How can a small protein grip a surface where greasy side chains lie among charges and exposed backbone? Covering the former is favorable, but polar groups stripped of water need new partners. That was the problem posed by our target, a toxin glutamine deamidase domain-containing protein from Streptomycetaceae.

The target: MALQLALRARRGPLADDPETGPRTIADSRPYGLPGGLGPVDPAHQAELERRVPVDEDGLPVRHPDPAVGGWAEAVNAGGHREPGRANNSLEIALSAVDTYTGRPTCAAPRIPTEGDAGERGARDRAERELGAPFRDLGDGGQAFTRLTDELRRAGHGAQAVLLTLDAYGRPHAWNAVNHRDAVSYLDHQLARHSPTPLHPATQGLWAIALSPEGRPLDLAAAG

The starting minibinder: MAESLSEVILDVLFEMQFIWDYYPRSEYSEEERAEVSEEFAERIRRRLGITREELERRIAERR

Predicted structure:
């Protein structure tokens, strides 16, 4: 028990496997129909890698500033007008976590599916990759305040994957980070960021938040 | 058998197309918006096995 917990804690939910090299969310992508993802064009991944700042050893910076270098625009490759890039928001949100963690990962596009189906296995994948279940934070401005307060408390480099439902029941996945003690909301599908929420949570906000070290934060549920 | 409203909403969220159309949202007609809202509510209602009135009551109470 104690050894297993120590090994798990040391590696974290997105930890590298020393024997196989760096692990990213690309390793768990569901490919093919139904509900799967397509391949990432290597040119898109290379572009993201060029835009992410590097440290003095030439390695991607952990917690790169979303406002610098244009990397935030490159997470969704050529943008939401390209096939499969207006309906891949969960894949984008997971790729953004990797990228902010210092592992640049360009999001994959969705493959067209029959009907209005989500990504195959999406909830299980997101919770497994991030290491925690989504927490219900309630709705509206109070829900965002709860998230903002927790990210501020956790410090620079803390981040979250958000799921919001608007007044019409339309879901969207996106991100928030605490960068240098300022919370910034990020929508890499639209290549936008803002110090205030980008989308309403009229019918709900769920989130998974991670410490700067990549461990799940214990978000208090609404109520 | 009885799932919480929050868990059912979350599961239906992932069942529906996890699509955020590019902006602007003003391009959707009122009829299209209503259809999306109705499909979302009906999936939740069916999973819970309740009437639409009861669903609306629970959603209001949740807030």
């Amino acid at each position: 028990m104690a050894l297993q917990l120590a090994l798990r804690a040391r590696r974290g939910p997105l930890a590298d496997d020393p024997e196989t090299g760096p692990r990213t969310i690309a390793d768990s992508r569901p490919y093919g129909l139904p509900g799967g993802l397509g391949p990432v064009d290597p040119a898109h991944q290379a572009e993201l890698e060029r835009r992410v700042p590097v440290d003095e050893d030439g390695l991607p910076v952990r917690h790169p500033d979303p406002a610098v270098g244009g990397w935030a625009e490159a997470v969704n490759a050529g943008g939401h007008r390209e096939p499969g890039r207006a309906n891949n928001s969960l894949e984008i949100a997971l790729s953004a976590v990797d990228t902010y963690t210092g592992r640049p990962t360009c999001a994959a596009p969705r493959i067209p599916t029959e009907g209005d189906a989500g990504e195959r296995g999406a909830r299980d994948r997101a919770e497994r990759e991030l290491g925690a279940p989504f927490r219900d934070l309630g709705d509206g401005g109070q829900a965002f305040t709860r998230l903002t307060d927790e990210l501020r408390r956790a410090g620079h480099g803390a981040q979250a994957v958000l799921l919001t439902l608007d007044a019409y029941g339309r879901p969207h996945a996106w991100n928030a980070v605490n960068h240098r003690d300022a919370v910034s909301y990020l929508d890499h599908q639209l290549a936008r960021h803002s110090p205030t929420p980008l989308h309403p949570a009229t019918q709900g906000l769920w989130a998974i938040a991670l410490s700067p070290e990549g461990r799940p934060l214990d978000l208090a549920a609404a109520g | 058998m009885a799932e919480s409203l929050s868990e059912v909403i979350l599961d239906v969220l992932f069942e529906m197309q996890f699509i955020w159309d590019y902006y602007p949202r003003s391009e959707y007609s009122e009829e299209e918006r209503a259809e999306v809202s109705e499909e979302f509510a009906e999936r939740i209602r069916r999973r819970l096995g309740i009437t639409r009135e009861e669903l609306e009551r629970r959603i209001a109470e949740r807030r």

Every structure and outcome here was computed, with predicted interface quality standing in for measured affinity. The binder had 63 residues, and below, positions up to 63 are the binder's, while higher numbers are the target's.

## Mutant 1

We begin with I9Y and F18Y. In the binder's first helix, I9 touched target W206; in the following loop, F18 touched L163, P171 and H172. This was a far poorer predicted binder than the start. It could not be placed reliably, so contacts offered no explanation.

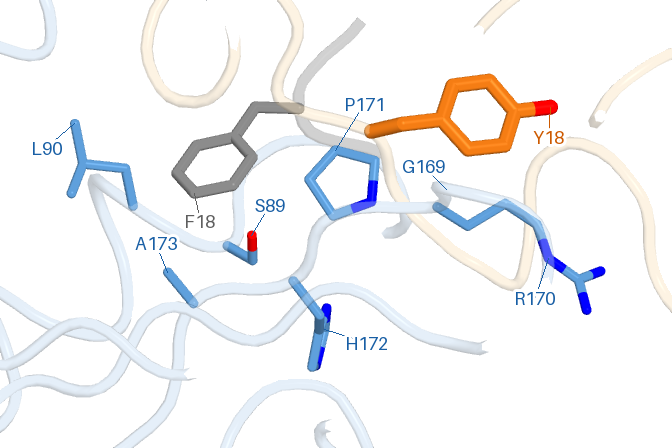
F18Y overlaid on the earlier pose, with the old side chain gray, the new one orange, and target residues, including P171 and H172, blue. Here and below, any dashes link polar atoms that lie close in one sampled model; the text follows the consensus of the predictions, so the two can differ.

## Mutant 2

Q17L and F18G changed the loop where Q17 met target D116 and F18 covered L163, P171 and H172. The pair was predicted to stabilize the complex greatly, and was carried forward. The binder shifted: L17 took over P171 and H172, while G18's backbone hydrogen-bonded to N87 and R110. Removing the ring perhaps made room for leucine.

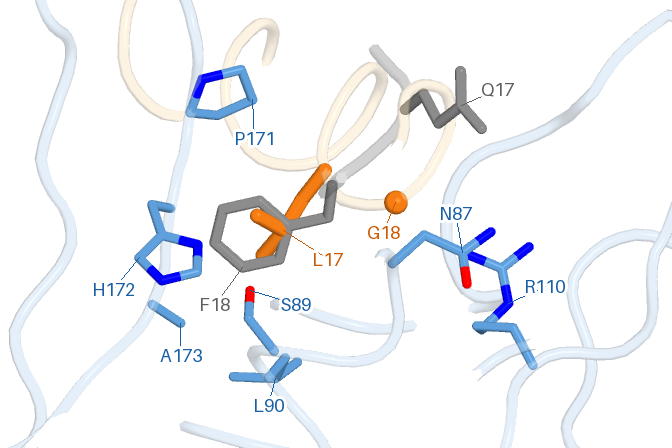
Q17L and F18G near target N87, R110, P171 and H172.

## Mutant 3

Next came L10M, Y23E and I59D. Helical L10 lay against target R123 and W206, Y23 grazed H80, A86 and R170, and I59 grazed Q203. Predicted binding was poorer than for the best design so far. M10 added F134, E23's backbone bonded to R170, and D59 had no lasting partner, leaving no obvious culprit.

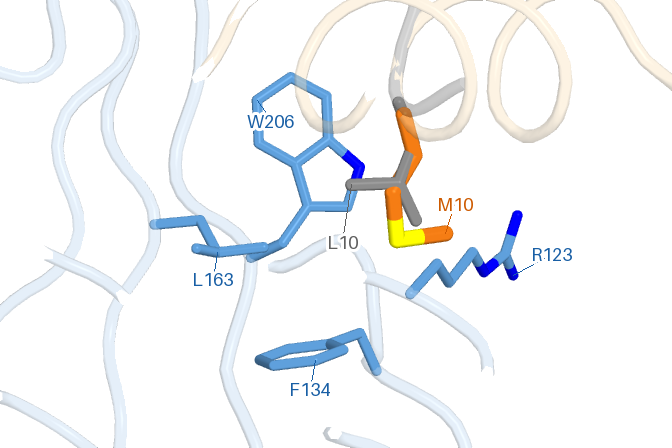
L10M among target R123, F134 and W206.

## Mutant 4

Y22H, R25A and E27H all fell in the loop. Y22 contacted target A86, R170, H172, Q189 and H199, R25 hydrogen-bonded to Y168, and E27 brushed R81. Predicted stability hardly moved. Histidine kept tyrosine's packing and backbone bond to A86, while A25 and H27 let go, suggesting that the lost contacts mattered little.

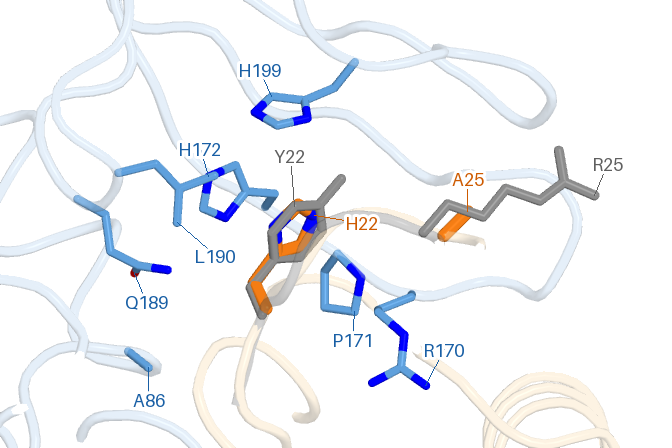
Y22H and R25A with target A86, R170, H172 and H199.

## Mutant 5

What about E7P, Y23R and R62A? E7 and R62 formed salt bridges with target R123 and D136, respectively; Y23 made only glancing contacts. The mutant was a comparable predicted binder. Both bridges vanished, while backbone bonds joined R23 to R170 and L17 to E119. Either the bridges contributed little or these gains compensated.

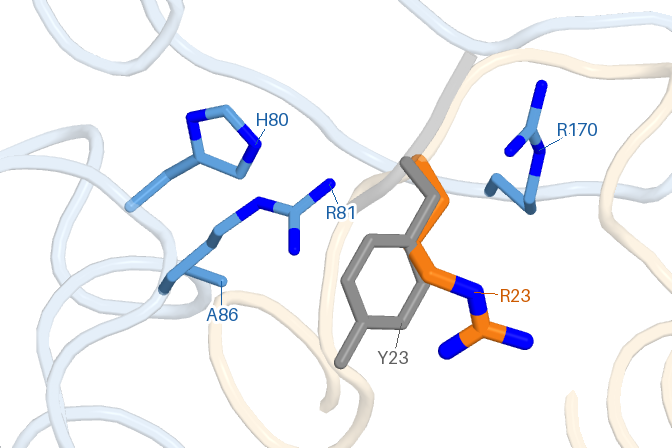
Y23R near target H80, A86 and R170.

## Mutant 6

D11E, E15Y and R25Q altered residues that held target R123 by a salt bridge, G118 through the backbone, and Y168 by a hydrogen bond, respectively. Together they were predicted to destabilize the complex. The first two links survived and Y15 added A117. Q25 lost Y168, but so had A25 without evident cost, so the cause remained unclear.

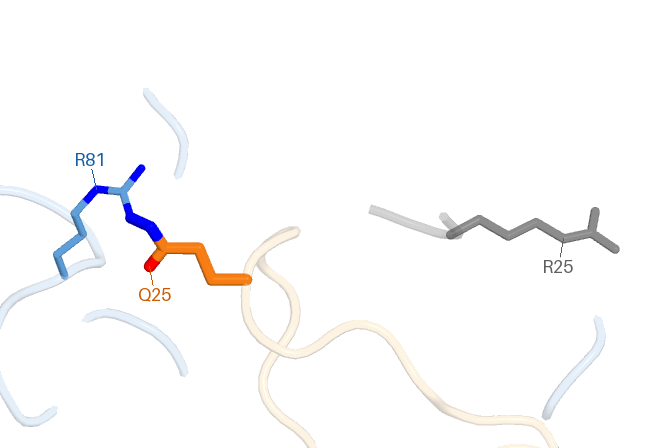
R25Q near target R81, with the old binder overlaid on the new pose.

## Mutant 7

Now consider E7D, I9M and Y28L, where the old residues met target R123, W206 and R170, respectively. A better predicted binder emerged and became the best design so far. All those contacts persisted, and M9 also reached Q203. Methionine's flexible, nonpolar length may have helped, though no edit was tested alone.

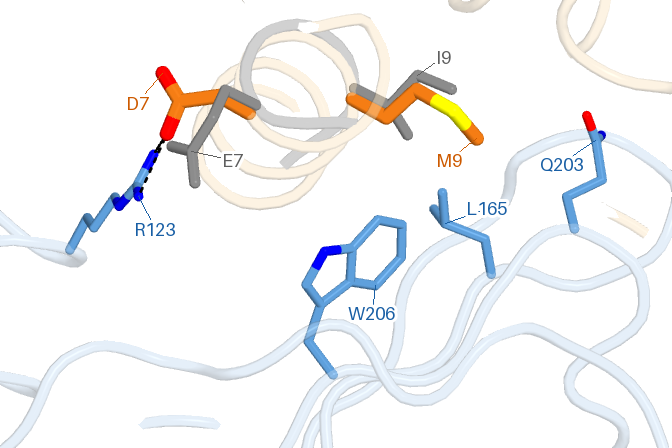
I9M and E7D with target R123, Q203 and W206.

## Mutant 8

S6I replaced a first-helix serine hydrogen-bonded to target D136 and W206, and P24K a loop proline resting on A86. The modelled complex was destabilized. I6 still touched both partners but had no hydroxyl to offer, and K24 merely skimmed R170. Lost hydrogen bonds or a looser loop could have been responsible.

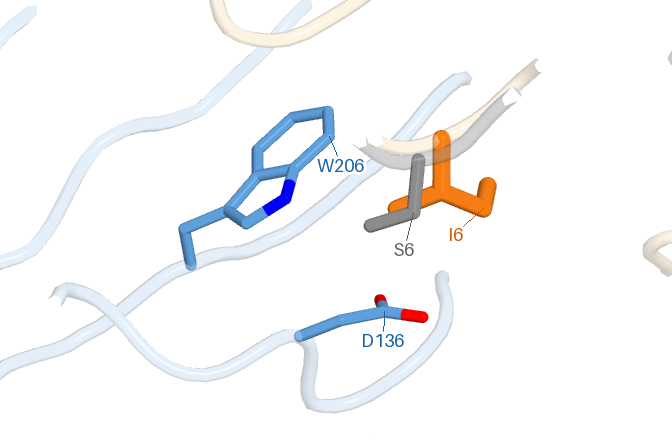
S6I beside target D136 and W206.

## Mutant 9

S6M, L10E and R62F changed that same serine, the leucine against target R123 and W206, and the arginine paired with D136. These edits were predicted to destabilize the complex severely. M6 and F62 disengaged. E10 bonded to R123 and W206 but sat near negative D136, and D7 lost its bridge. Charge in a greasy patch was probably costly.

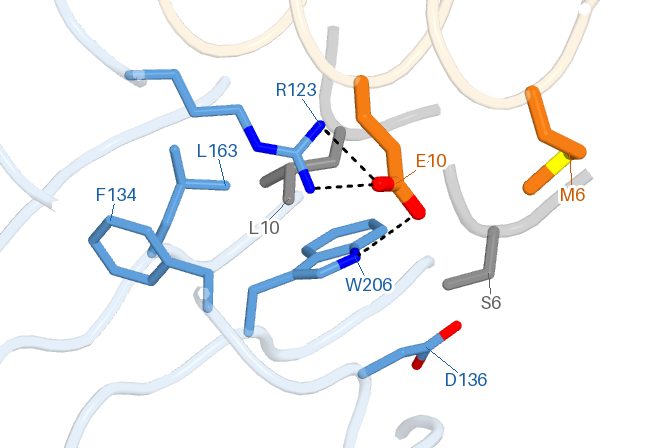
L10E and S6M with target R123, D136 and W206.

## Mutant 10

S6M returned with L10Q, again changing the residues facing target D136, W206 and R123. The result was a much poorer predicted binder. M6 touched W206, Q10 hydrogen-bonded to R123, and D7 again lost its bridge. With no charge added, suspicion fell on polarity at position 10, the missing serine hydroxyl, or both.

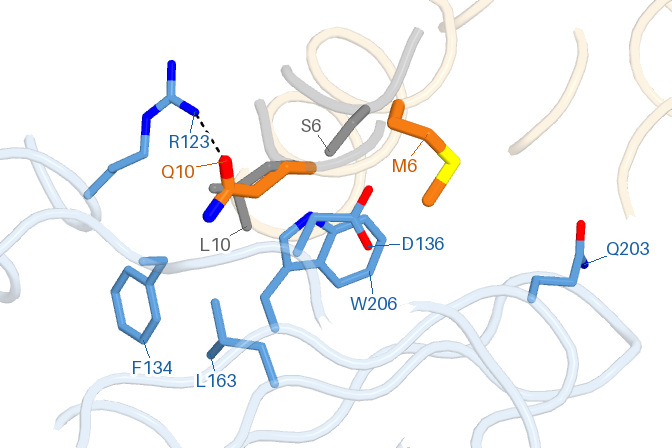
L10Q and S6M near target R123, D136 and W206.

## Mutant 11

Take F14W, M16G and Y22R. Helical F14 nestled among target L90, A122, R123, F134 and L163; M16 touched P171, and Y22 touched R170, H172 and H199. The prediction was a less stable complex. W14 kept the pocket, but G16 and R22 made only faint contacts. Lost packing, glycine's flexibility or tryptophan's bulk might each have contributed.

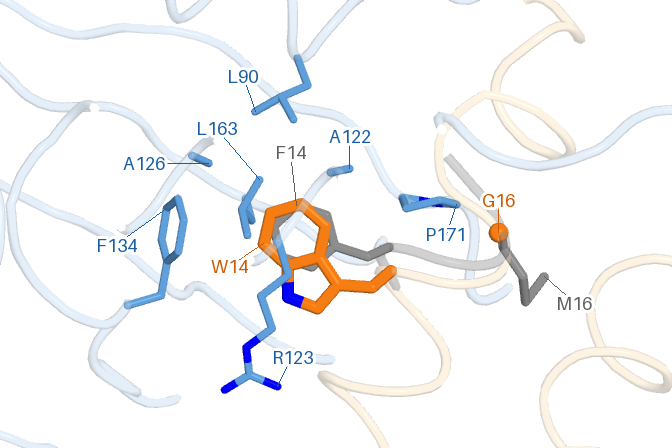
F14W and M16G with target L90, F134, L163 and P171.

## Mutant 12

G18T changed a glycine lightly touching target N87, R110, A117 and G118; R33V and V36N changed second-helix residues lying on Y168 and R170. Predicted binding stayed about level. T18 settled against R110, G118 and E119, and both helix contacts remained. Apparently position 18 had room for a small side chain.

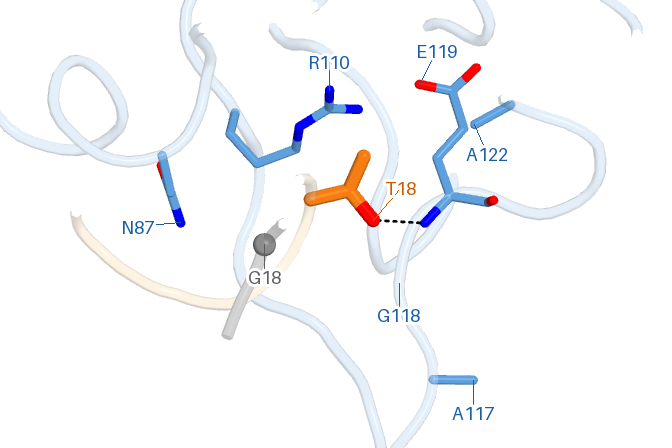
G18T beside target R110, G118 and E119.

## Mutant 13

F14E, M16R and Y22N revisited the pocket phenylalanine, the methionine on target P171, and the tyrosine on R170, H172 and H199. Strong destabilization was predicted. R16 retained P171 and N22 moved to D116. E14 paired with R123 but approached negative D124 and abandoned the nonpolar pocket, plausibly a major cost.

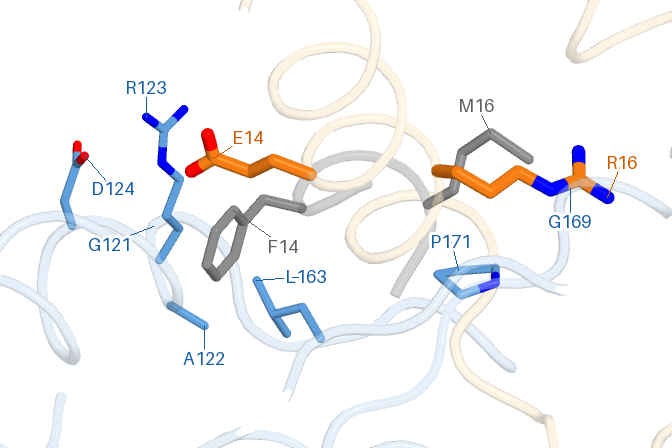
F14E and M16R with target R123, D124 and P171.

## Mutant 14

I19D, Y22N and P24W came together in the loop. I19 lay on target D116 and A117, Y22 on R170, H172 and H199, and P24 on A86. The combination was predicted to stabilize the complex, and was kept. D19 bonded backbone to backbone with G115, N22 and neighboring Y23 hydrogen-bonded to R170, and W24 covered H80 and A86. The gain seemingly reflected a collective refitting of the loop.

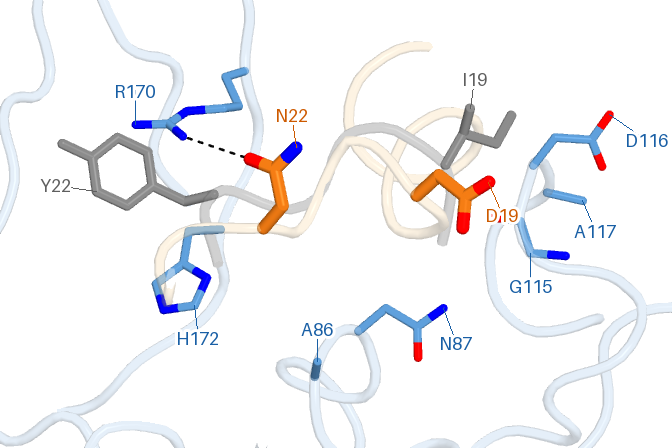
Y22N and I19D near target G115, D116 and R170.

## Mutant 15

Then came M9N, L13M and R25M. M9 touched target Q203 and W206, L13 sat among L163, L165, P171 and W206, and R25 by now lacked a regular partner. This mutant was a far poorer predicted binder than the best design so far. No dependable placement emerged, so disrupted packing around W206 was only a guess.

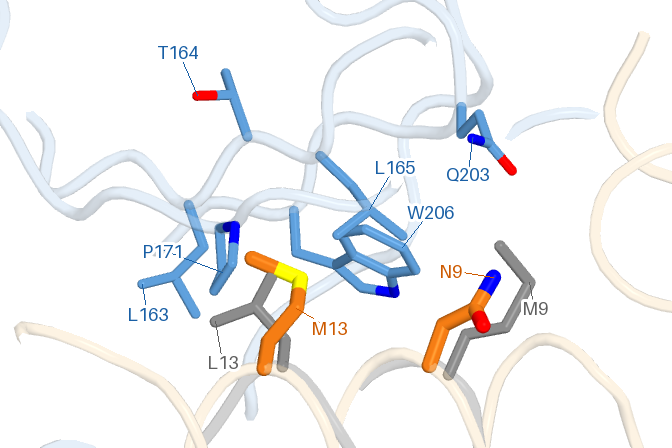
L13M and M9N with target L163, L165 and W206.

## What this target wants

The overall best was mutant 14, a far better predicted binder than the start, carrying E7D, I9M, Q17L, F18G, I19D, Y22N, P24W and Y28L.

Its sequence: MAESLSDVMLDVLFEMLGDWDNYWRSELSEEERAEVSEEFAERIRRRLGITREELERRIAERR

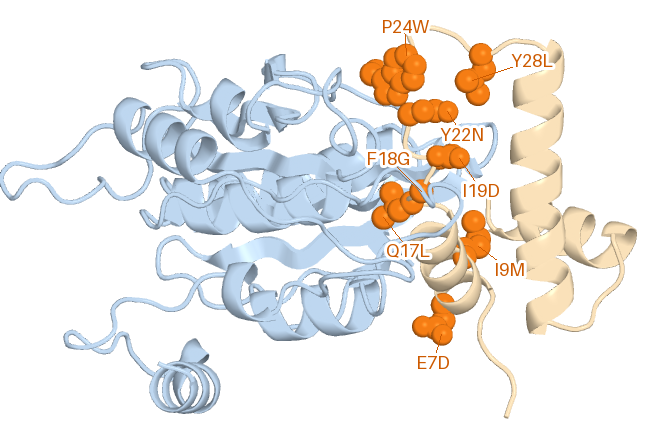
The final complex, with the target pale blue, the binder pale orange, and side chains changed from the start as orange spheres.

So what did the predictions favor? Because edits came in groups, these lessons are inferences. The core was a nonpolar helical face: binder M9, L10 and L13 around target W206, and F14 in the pocket lined by L90, F134 and L163. Polar residues edged it, with the S6 hydroxyl meeting D136 and W206, and acids at 7 and 11 meeting R123.

In the loop, the predictions favored leucine at 17 against target P171 and H172, a small residue at 18, and polar D19 and N22 combined with aromatic W24. They disfavored mutants with bulky nonpolar residues at 6, or strongly polar or charged ones at 9, 10 or 14, even when those brought a new salt bridge.